# Tuning a minibinder for a head-tail adaptor protein

The target is a head-tail adaptor protein from Burkholderiales.

Target sequence: MMRSGDFNRRITIQVKQAGQDDLGQPLTSWVDVAAGVPAYLLASTGREYVNSGEEISKAQVSMRIRWRTDVTAAMRVLYDGGIFNIEAVLPDYAGRRYVDLACSVGANHG

Starting minibinder: PPPSPEEYFQYLYYQLMRQYRRAEDAAANSDDDDDDDDDEELIEILNDMLIELIIRYIRFRRSQSQ

Here is the predicted structure of the unmutated complex.
């Protein structure tokens, strides 16, 4: 059960948009899909994971947001100067109350 | 020689993750409601500390590549 107080952080969700500069050269940029989205961020402990010495370079964060259908794994999240890759989008199909974004630190592709 | 920034982040992450897992295990096994409240508060604190550390690590990596 979600409560509004649990969504105490604000994230920005972006998608990569292909385009061209004035010279016709390929140009890619990140554009906002949604800004200021209330989210609950949870560092993944992975009780199913057997790695007791898990590396921070492989850290994962679950980001729970209210239900929406326009977020894909091709998008990224900005939060507090950090960039997170979306590895999976996990909707609550049964209740349609939230969507969980499985995010990673991963290599930052700008 | 002093630890590199990468080693510093890794050490803190490892220690916080261990404490977080321990707190989760304690909450799952508690028979006392008062103990459950303390464990849940600790879990929330450790989660916030982990999130902050991860963000600082991402910022650090960005500064190294730019």

Every structure and binding outcome here is a computed prediction, with no experimental measurement behind it.

## The binder's two helices

Predicted binding by the Y13->N + R21->T + I54->M design falls far below that of the template, the best design so far (here, the starting sequence). In the template, binder Y13 on helix 1 lies against target E54, E55, I56 and A59, while binder R21 only grazes the target. On helix 2, binder I54 meets target A59, V61 and F84. The variant has no reliable placement, so lost aromatic surface at 13 is only one possible cause.

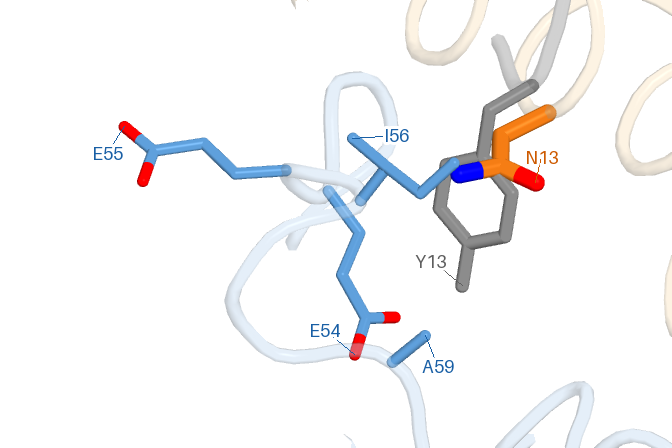
Y13->N laid onto the template's pose near target E54, E55, I56 and A59, with the old side chain gray, the new one orange and target residues blue. Only one of the repeated predictions is pictured each time, with dashes for its possible hydrogen bonds; the discussion ignores those that don't recur across predictions.

For D25->N + I51->Y, the computed verdict is a badly impaired binder. Binder D25 loses the charge behind its salt bridge to target R47. Binder I51, nestled among target R9, L41, A43 and V61, becomes a bulky aromatic that may not fit. With no trustworthy pose, either could be responsible.

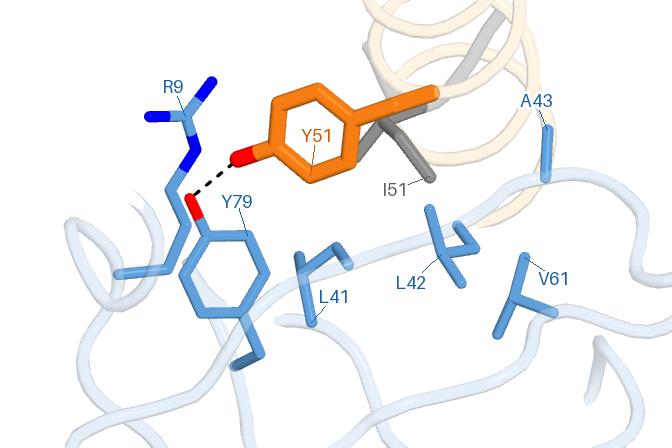
I51->Y beside target R9, L41, L42, A43, V61 and Y79.

With Y13->W + Y57->D + I58->K, the modelled hold on the target is much weaker than the template's. Binder Y57 normally covers target I56, S57 and V105, and binder I58 rests on target G82, F84 and V105. The variant's position is uncertain, but putting charges on this largely nonpolar surface is probably costly, as may be the larger ring at 13.

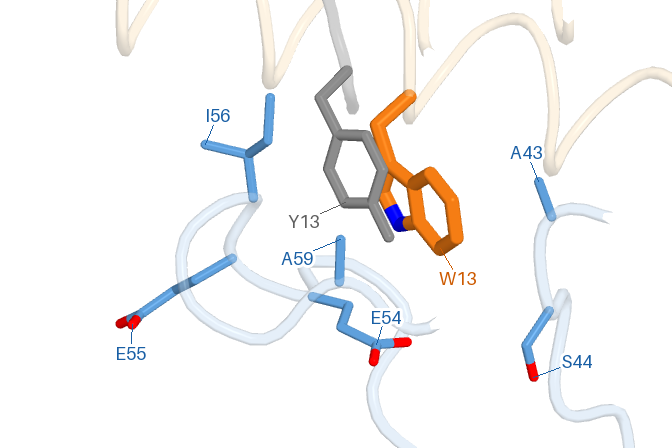
Y13->W laid onto the template's pose near target E54, E55, I56 and A59.

## Around the target's I56 and F84

Expected binding by E44->R + I58->V surpasses the template's. Binder position 44 has no steady contact before or after. Binder V58 keeps isoleucine's partners, target G82, F84 and V105, and adds I83, although binder I54 loses target F84. The shorter branched side chain may sit more comfortably here, but the charge reversal could also contribute. This design becomes the template.

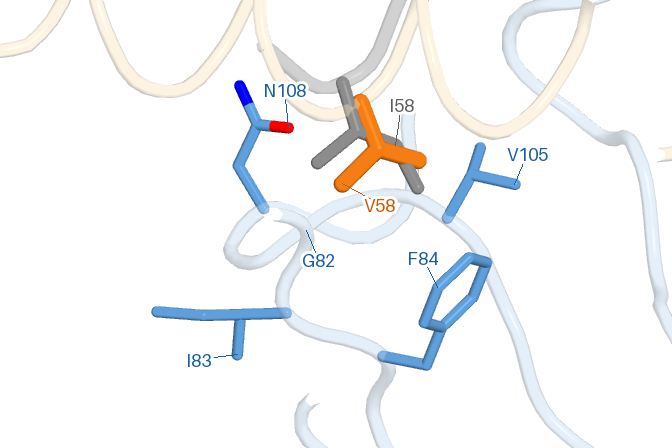
I58->V with target G82, I83, F84 and V105.

The prediction for Q10->Y + Y57->R + R61->Q is a severely impaired binder. Binder Q10's amide hydrogen-bonds to the backbone of target E54 and I56, whereas tyrosine merely leans on I56. Binder R57 gives up the old ring's contact with target I56, and position 61 stays marginal. Binder Y13 also loses target E54 and E55, and binder L53 loses I56, suggesting that the grip on this whole loop loosens.

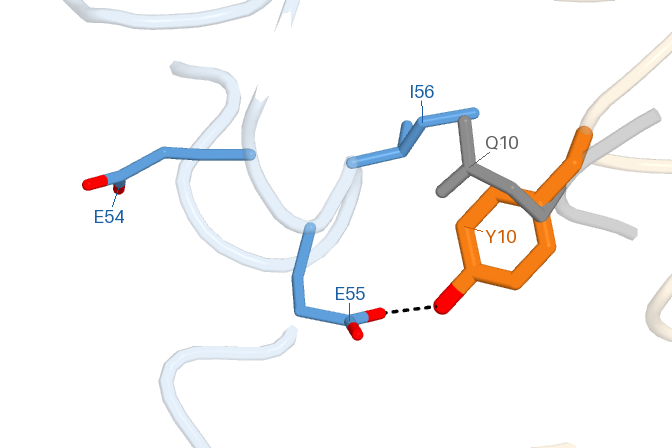
Q10->Y beside target E54, E55 and I56.

## The target strand from L41 to A43

In the M17->H + N47->M design, predicted attachment is far weaker than in the template. Binder M17 had rested on target T45, and binder N47 had hydrogen-bonded to the backbone of target L41 and A43. Methionine's side chain cannot replace those bonds. That is a plausible cause, though the variant yields no dependable pose and histidine may share the blame.

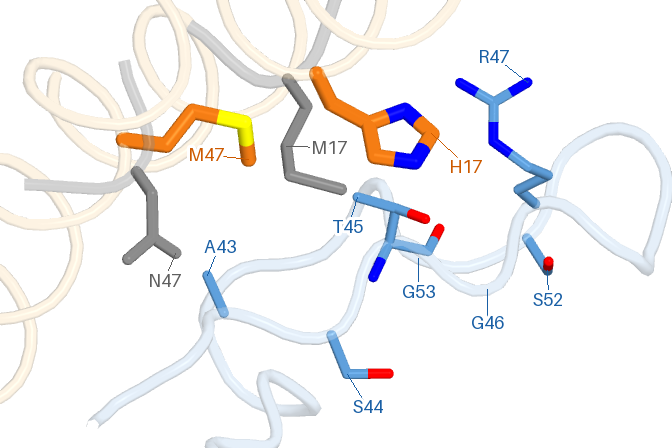
M17->H + N47->M laid onto the template's pose near target A43, S44, T45, G46 and R47.

Modelled binding by I51->W + R62->F trails the template's by a wide margin. Binder W51 trades target R9 for M63, Y79 and F84, but binder M17 and Y20 lose target T45, and binder I54 loses A59. The big ring may be prying its neighbors away. Binder F62 also forfeits arginine's hydrogen bond to the target's G81 backbone and its contact with I83.

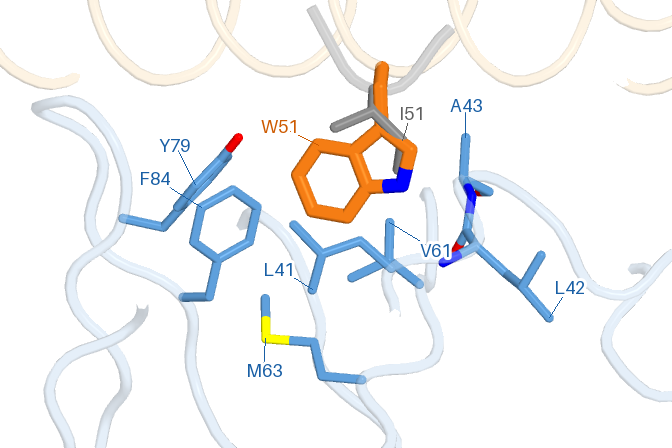
I51->W among target L41, L42, A43, V61, M63, Y79 and F84.

## Beside the target's Y79 and D80

I55->V + R61->E comes out as an equivalent binder in the predictions. Binder V55 keeps target Y79 and adds D80 and F84, while binder I54 regains F84. Binder E61 drops arginine's faint touch on target S57 and N108. The added contacts bring no net gain, and the template stays.

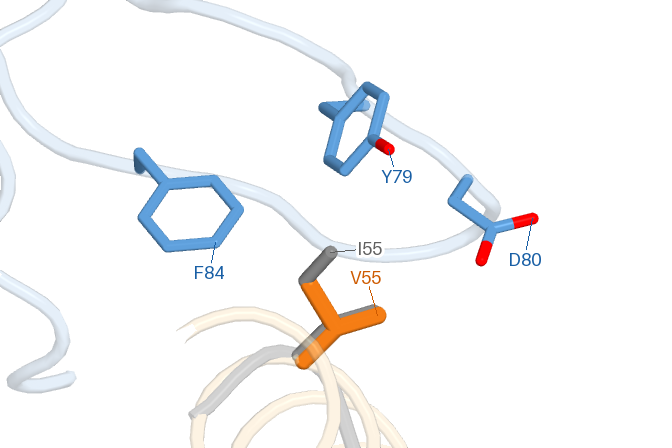
I55->V with target Y79, D80 and F84.

With P3->L + Y14->G + I55->T, the computed association is stronger than the template's. Binder position 3 stays off the interface, and G14 gives up tyrosine's contact with target E54. Binder T55 touches target D80 as well as Y79, and its small, partly polar side chain may suit that polar edge. Valine reached D80 too without a net gain, so contact alone does not explain the result. All three substitutions enter the template, with none individually credited.

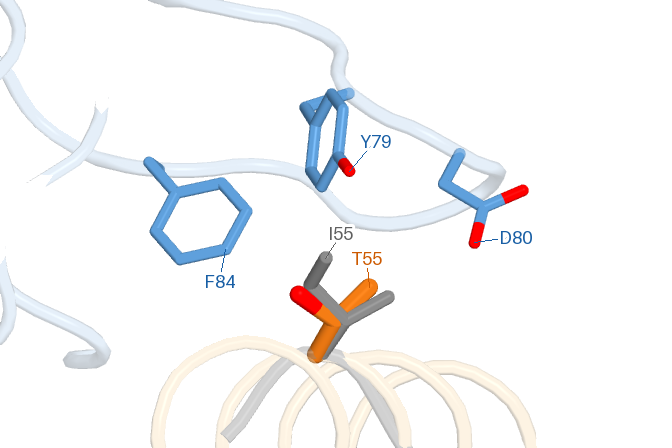
I55->T with target Y79, D80 and F84.

## Polar contacts around the rim

Predicted binding by Y13->F + R62->Q resembles that of the template. Binder F13 still lies against target E54, E55, I56 and A59, but loses the hydrogen bond tyrosine now makes to the target's G53 backbone. Binder Q62 keeps the backbone bond to target G81 and adds one to I83, while binder T55 slips off D80. Either the changes are mild or they offset each other, and neither is kept.

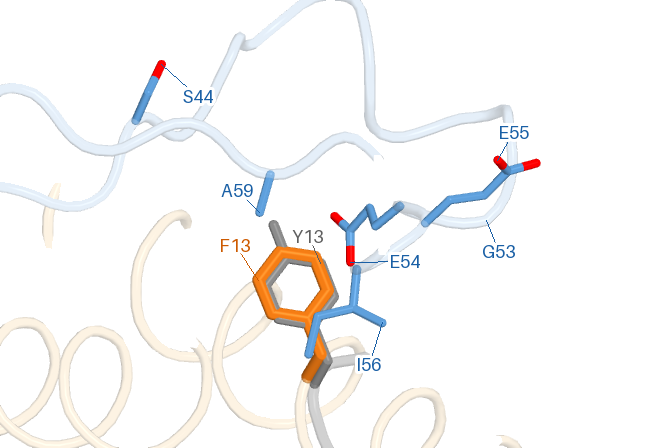
Y13->F beside target G53, E54, E55, I56 and A59.

The modelled verdict on R44->E + D48->S + E52->D is a comparable binder. Binder E44 gains a hydrogen bond to target Y40, and binder S48 replaces a salt bridge to target R9 with a hydrogen bond. Shortening binder E52 withdraws a negative charge from beside target D80. Gains and losses may cancel, and the template is unchanged.

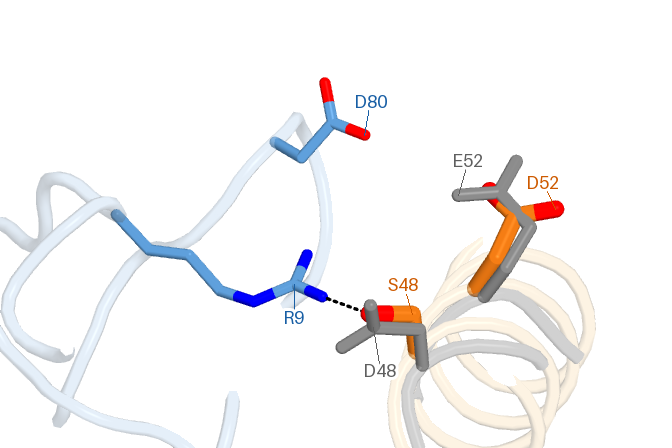
D48->S + E52->D with target R9 and D80.

In Q10->E + Y13->F + T55->A, the expected interaction is weaker than in the template. Binder E10 retains the backbone bond to target I56 but loses the one to E54, and brings negative charge to an acidic loop. Binder F13 again lacks the bond to target G53. Binder A55 keeps only target Y79, though binder I54 and R59 gain contact with target F84 and D80, respectively. Since F13 was tolerated earlier, suspicion leans toward positions 10 and 55.

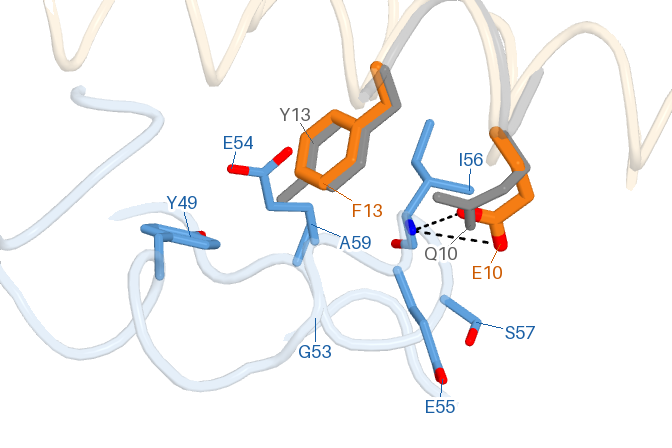
Q10->E + Y13->F near target G53, E54, E55, I56 and A59.

## Side-chain size in the center

Computed binding by Y13->W + I51->A lags far behind the template's. Binder W13 holds target I56 and A59 but loses G53, E54 and E55. Binder A51 reaches only target L41, abandoning R9, L42, A43 and V61. Designs with larger residues at 51 also fared badly, which suggests that isoleucine's size suits the site, although it never changes alone.

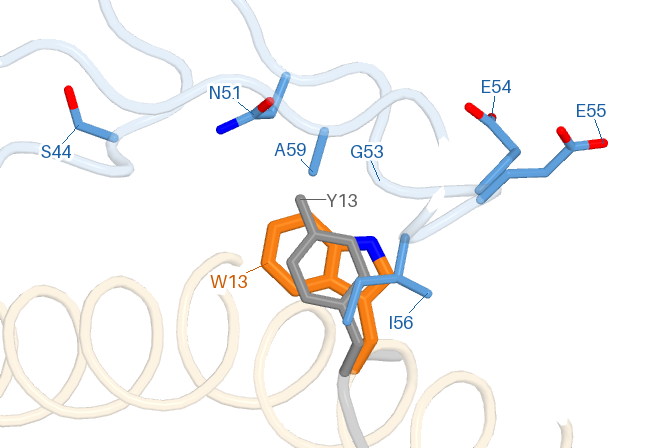
Y13->W near target G53, E54, E55, I56 and A59.

For E24->Y + L50->W, the predicted verdict is an impaired binder. Binder Y24 meets target R47, where glutamate had no steady contact in the template. Binder W50 extends beyond leucine's partner, target A43, to A59, Q60 and V61. However, binder I51 loses target A43 and V61, and binder I54 exchanges V61 for I56. Tryptophan seems to gain its contacts by displacing well-seated neighbors.

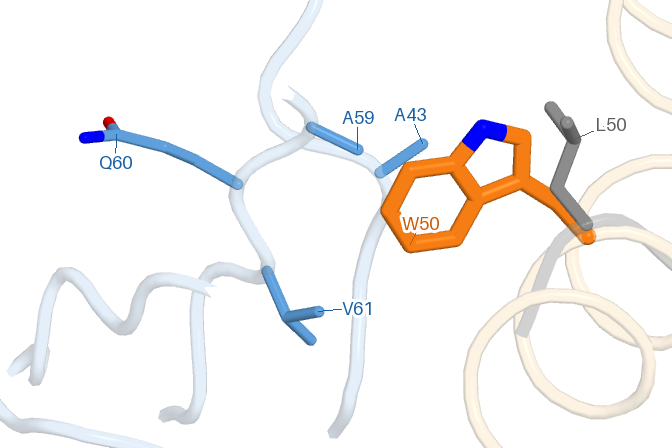
L50->W with target A43, A59, Q60 and V61.

## The target loop from E54 to S57

With Q10->L + E24->T, the modelled grip is weaker than the template's. Binder position 24 has no steady contact in either form. Binder L10 still touches target E55, but its hydrocarbon side chain cannot bond to the backbone of E54 and I56. Losing glutamine's hydrogen bonds is the likelier explanation.

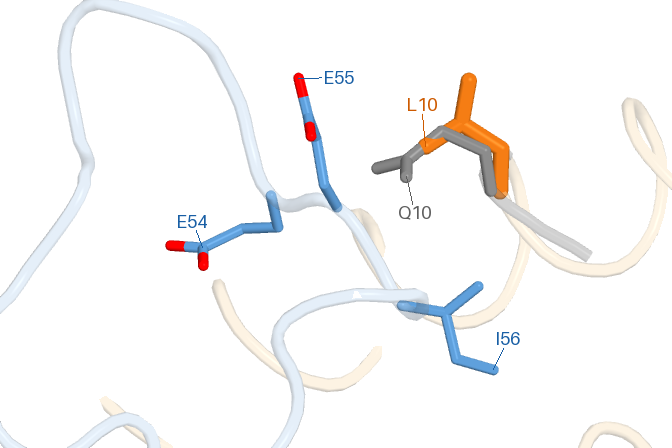
Q10->L beside target E54, E55 and I56.

Expected binding by R44->N + Y57->V falls well short of the template's. Binder position 44 remains without a steady partner. Binder V57 keeps target I56 but no longer reaches S57. The contact change is modest for so large a drop, though the earlier designs with aspartate or arginine here also hint that tyrosine's broad ring matters.

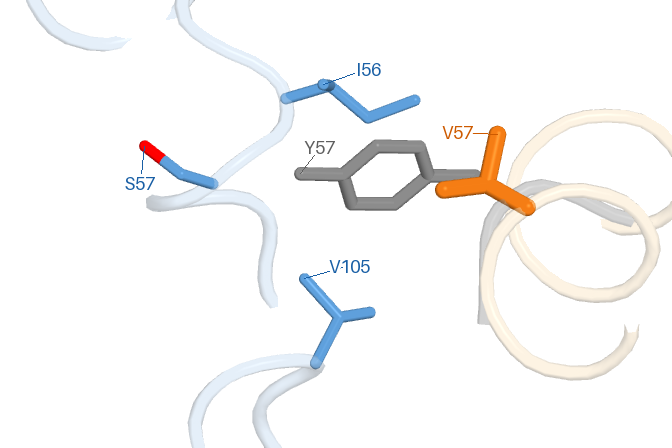
Y57->V with target I56, S57 and V105.

R18->K + R61->Y is predicted to be a poorer binder than the template. Binder R18 forms a salt bridge with target E54 that lysine fails to maintain, perhaps because it is shorter and offers fewer hydrogen-bonding options. Binder Y61 loses only a glancing contact with target S57, making the salt bridge the more likely cost.

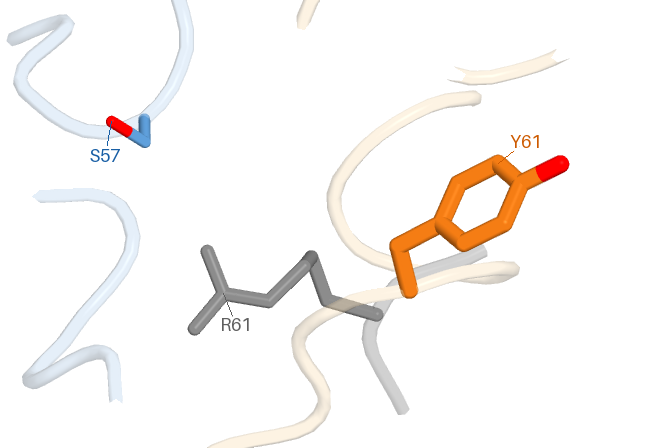
R61->Y near target S57.

## What this target wants

The best design carries P3->L + Y14->G + E44->R + I55->T + I58->V. Its predicted binding is far better than the starting design's, and its interface is modelled with confidence.

Final sequence: PPLSPEEYFQYLYGQLMRQYRRAEDAAANSDDDDDDDDDEELIRILNDMLIELITRYVRFRRSQSQ

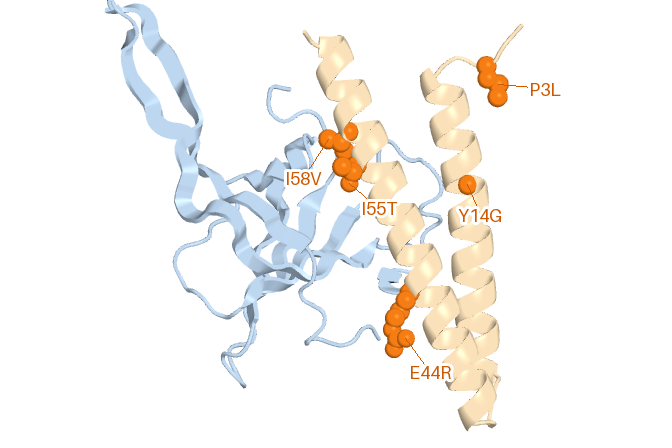
The final complex, with the target pale blue, the binder pale orange and side chains that differ from the start shown as orange spheres.

Because substitutions always came in groups, preferences at single positions are inferences. Along helix 2, the predictions favor medium-sized aliphatic residues: binder L50, I51 and I54 cover the target surface around L41, A43, A59 and V61. Compact branched side chains suit the adjoining positions, with binder T55 beside target Y79 and D80, and binder V58 against target G82, I83, F84 and V105.

At the target's G53 to S57 loop, the predictions favor glutamine at binder position 10 for backbone hydrogen bonds, tyrosine or phenylalanine at 13, and tyrosine at 57. Binder R18 and R21 supply positive charge to target E54.

Polar side chains complete the modelled interface. Binder N47 bonds to the backbone of target L41 and A43, and binder R59 pairs with target D80. Binder position 48 appears to accept aspartate or serine opposite target R9, and position 62 arginine or glutamine opposite target G81.

The predictions argue against tryptophan at binder positions 13, 50 and 51, aromatics or alanine in place of I51, charges at 57 or 58, and nonpolar replacements for side chains that bond to the target's backbone.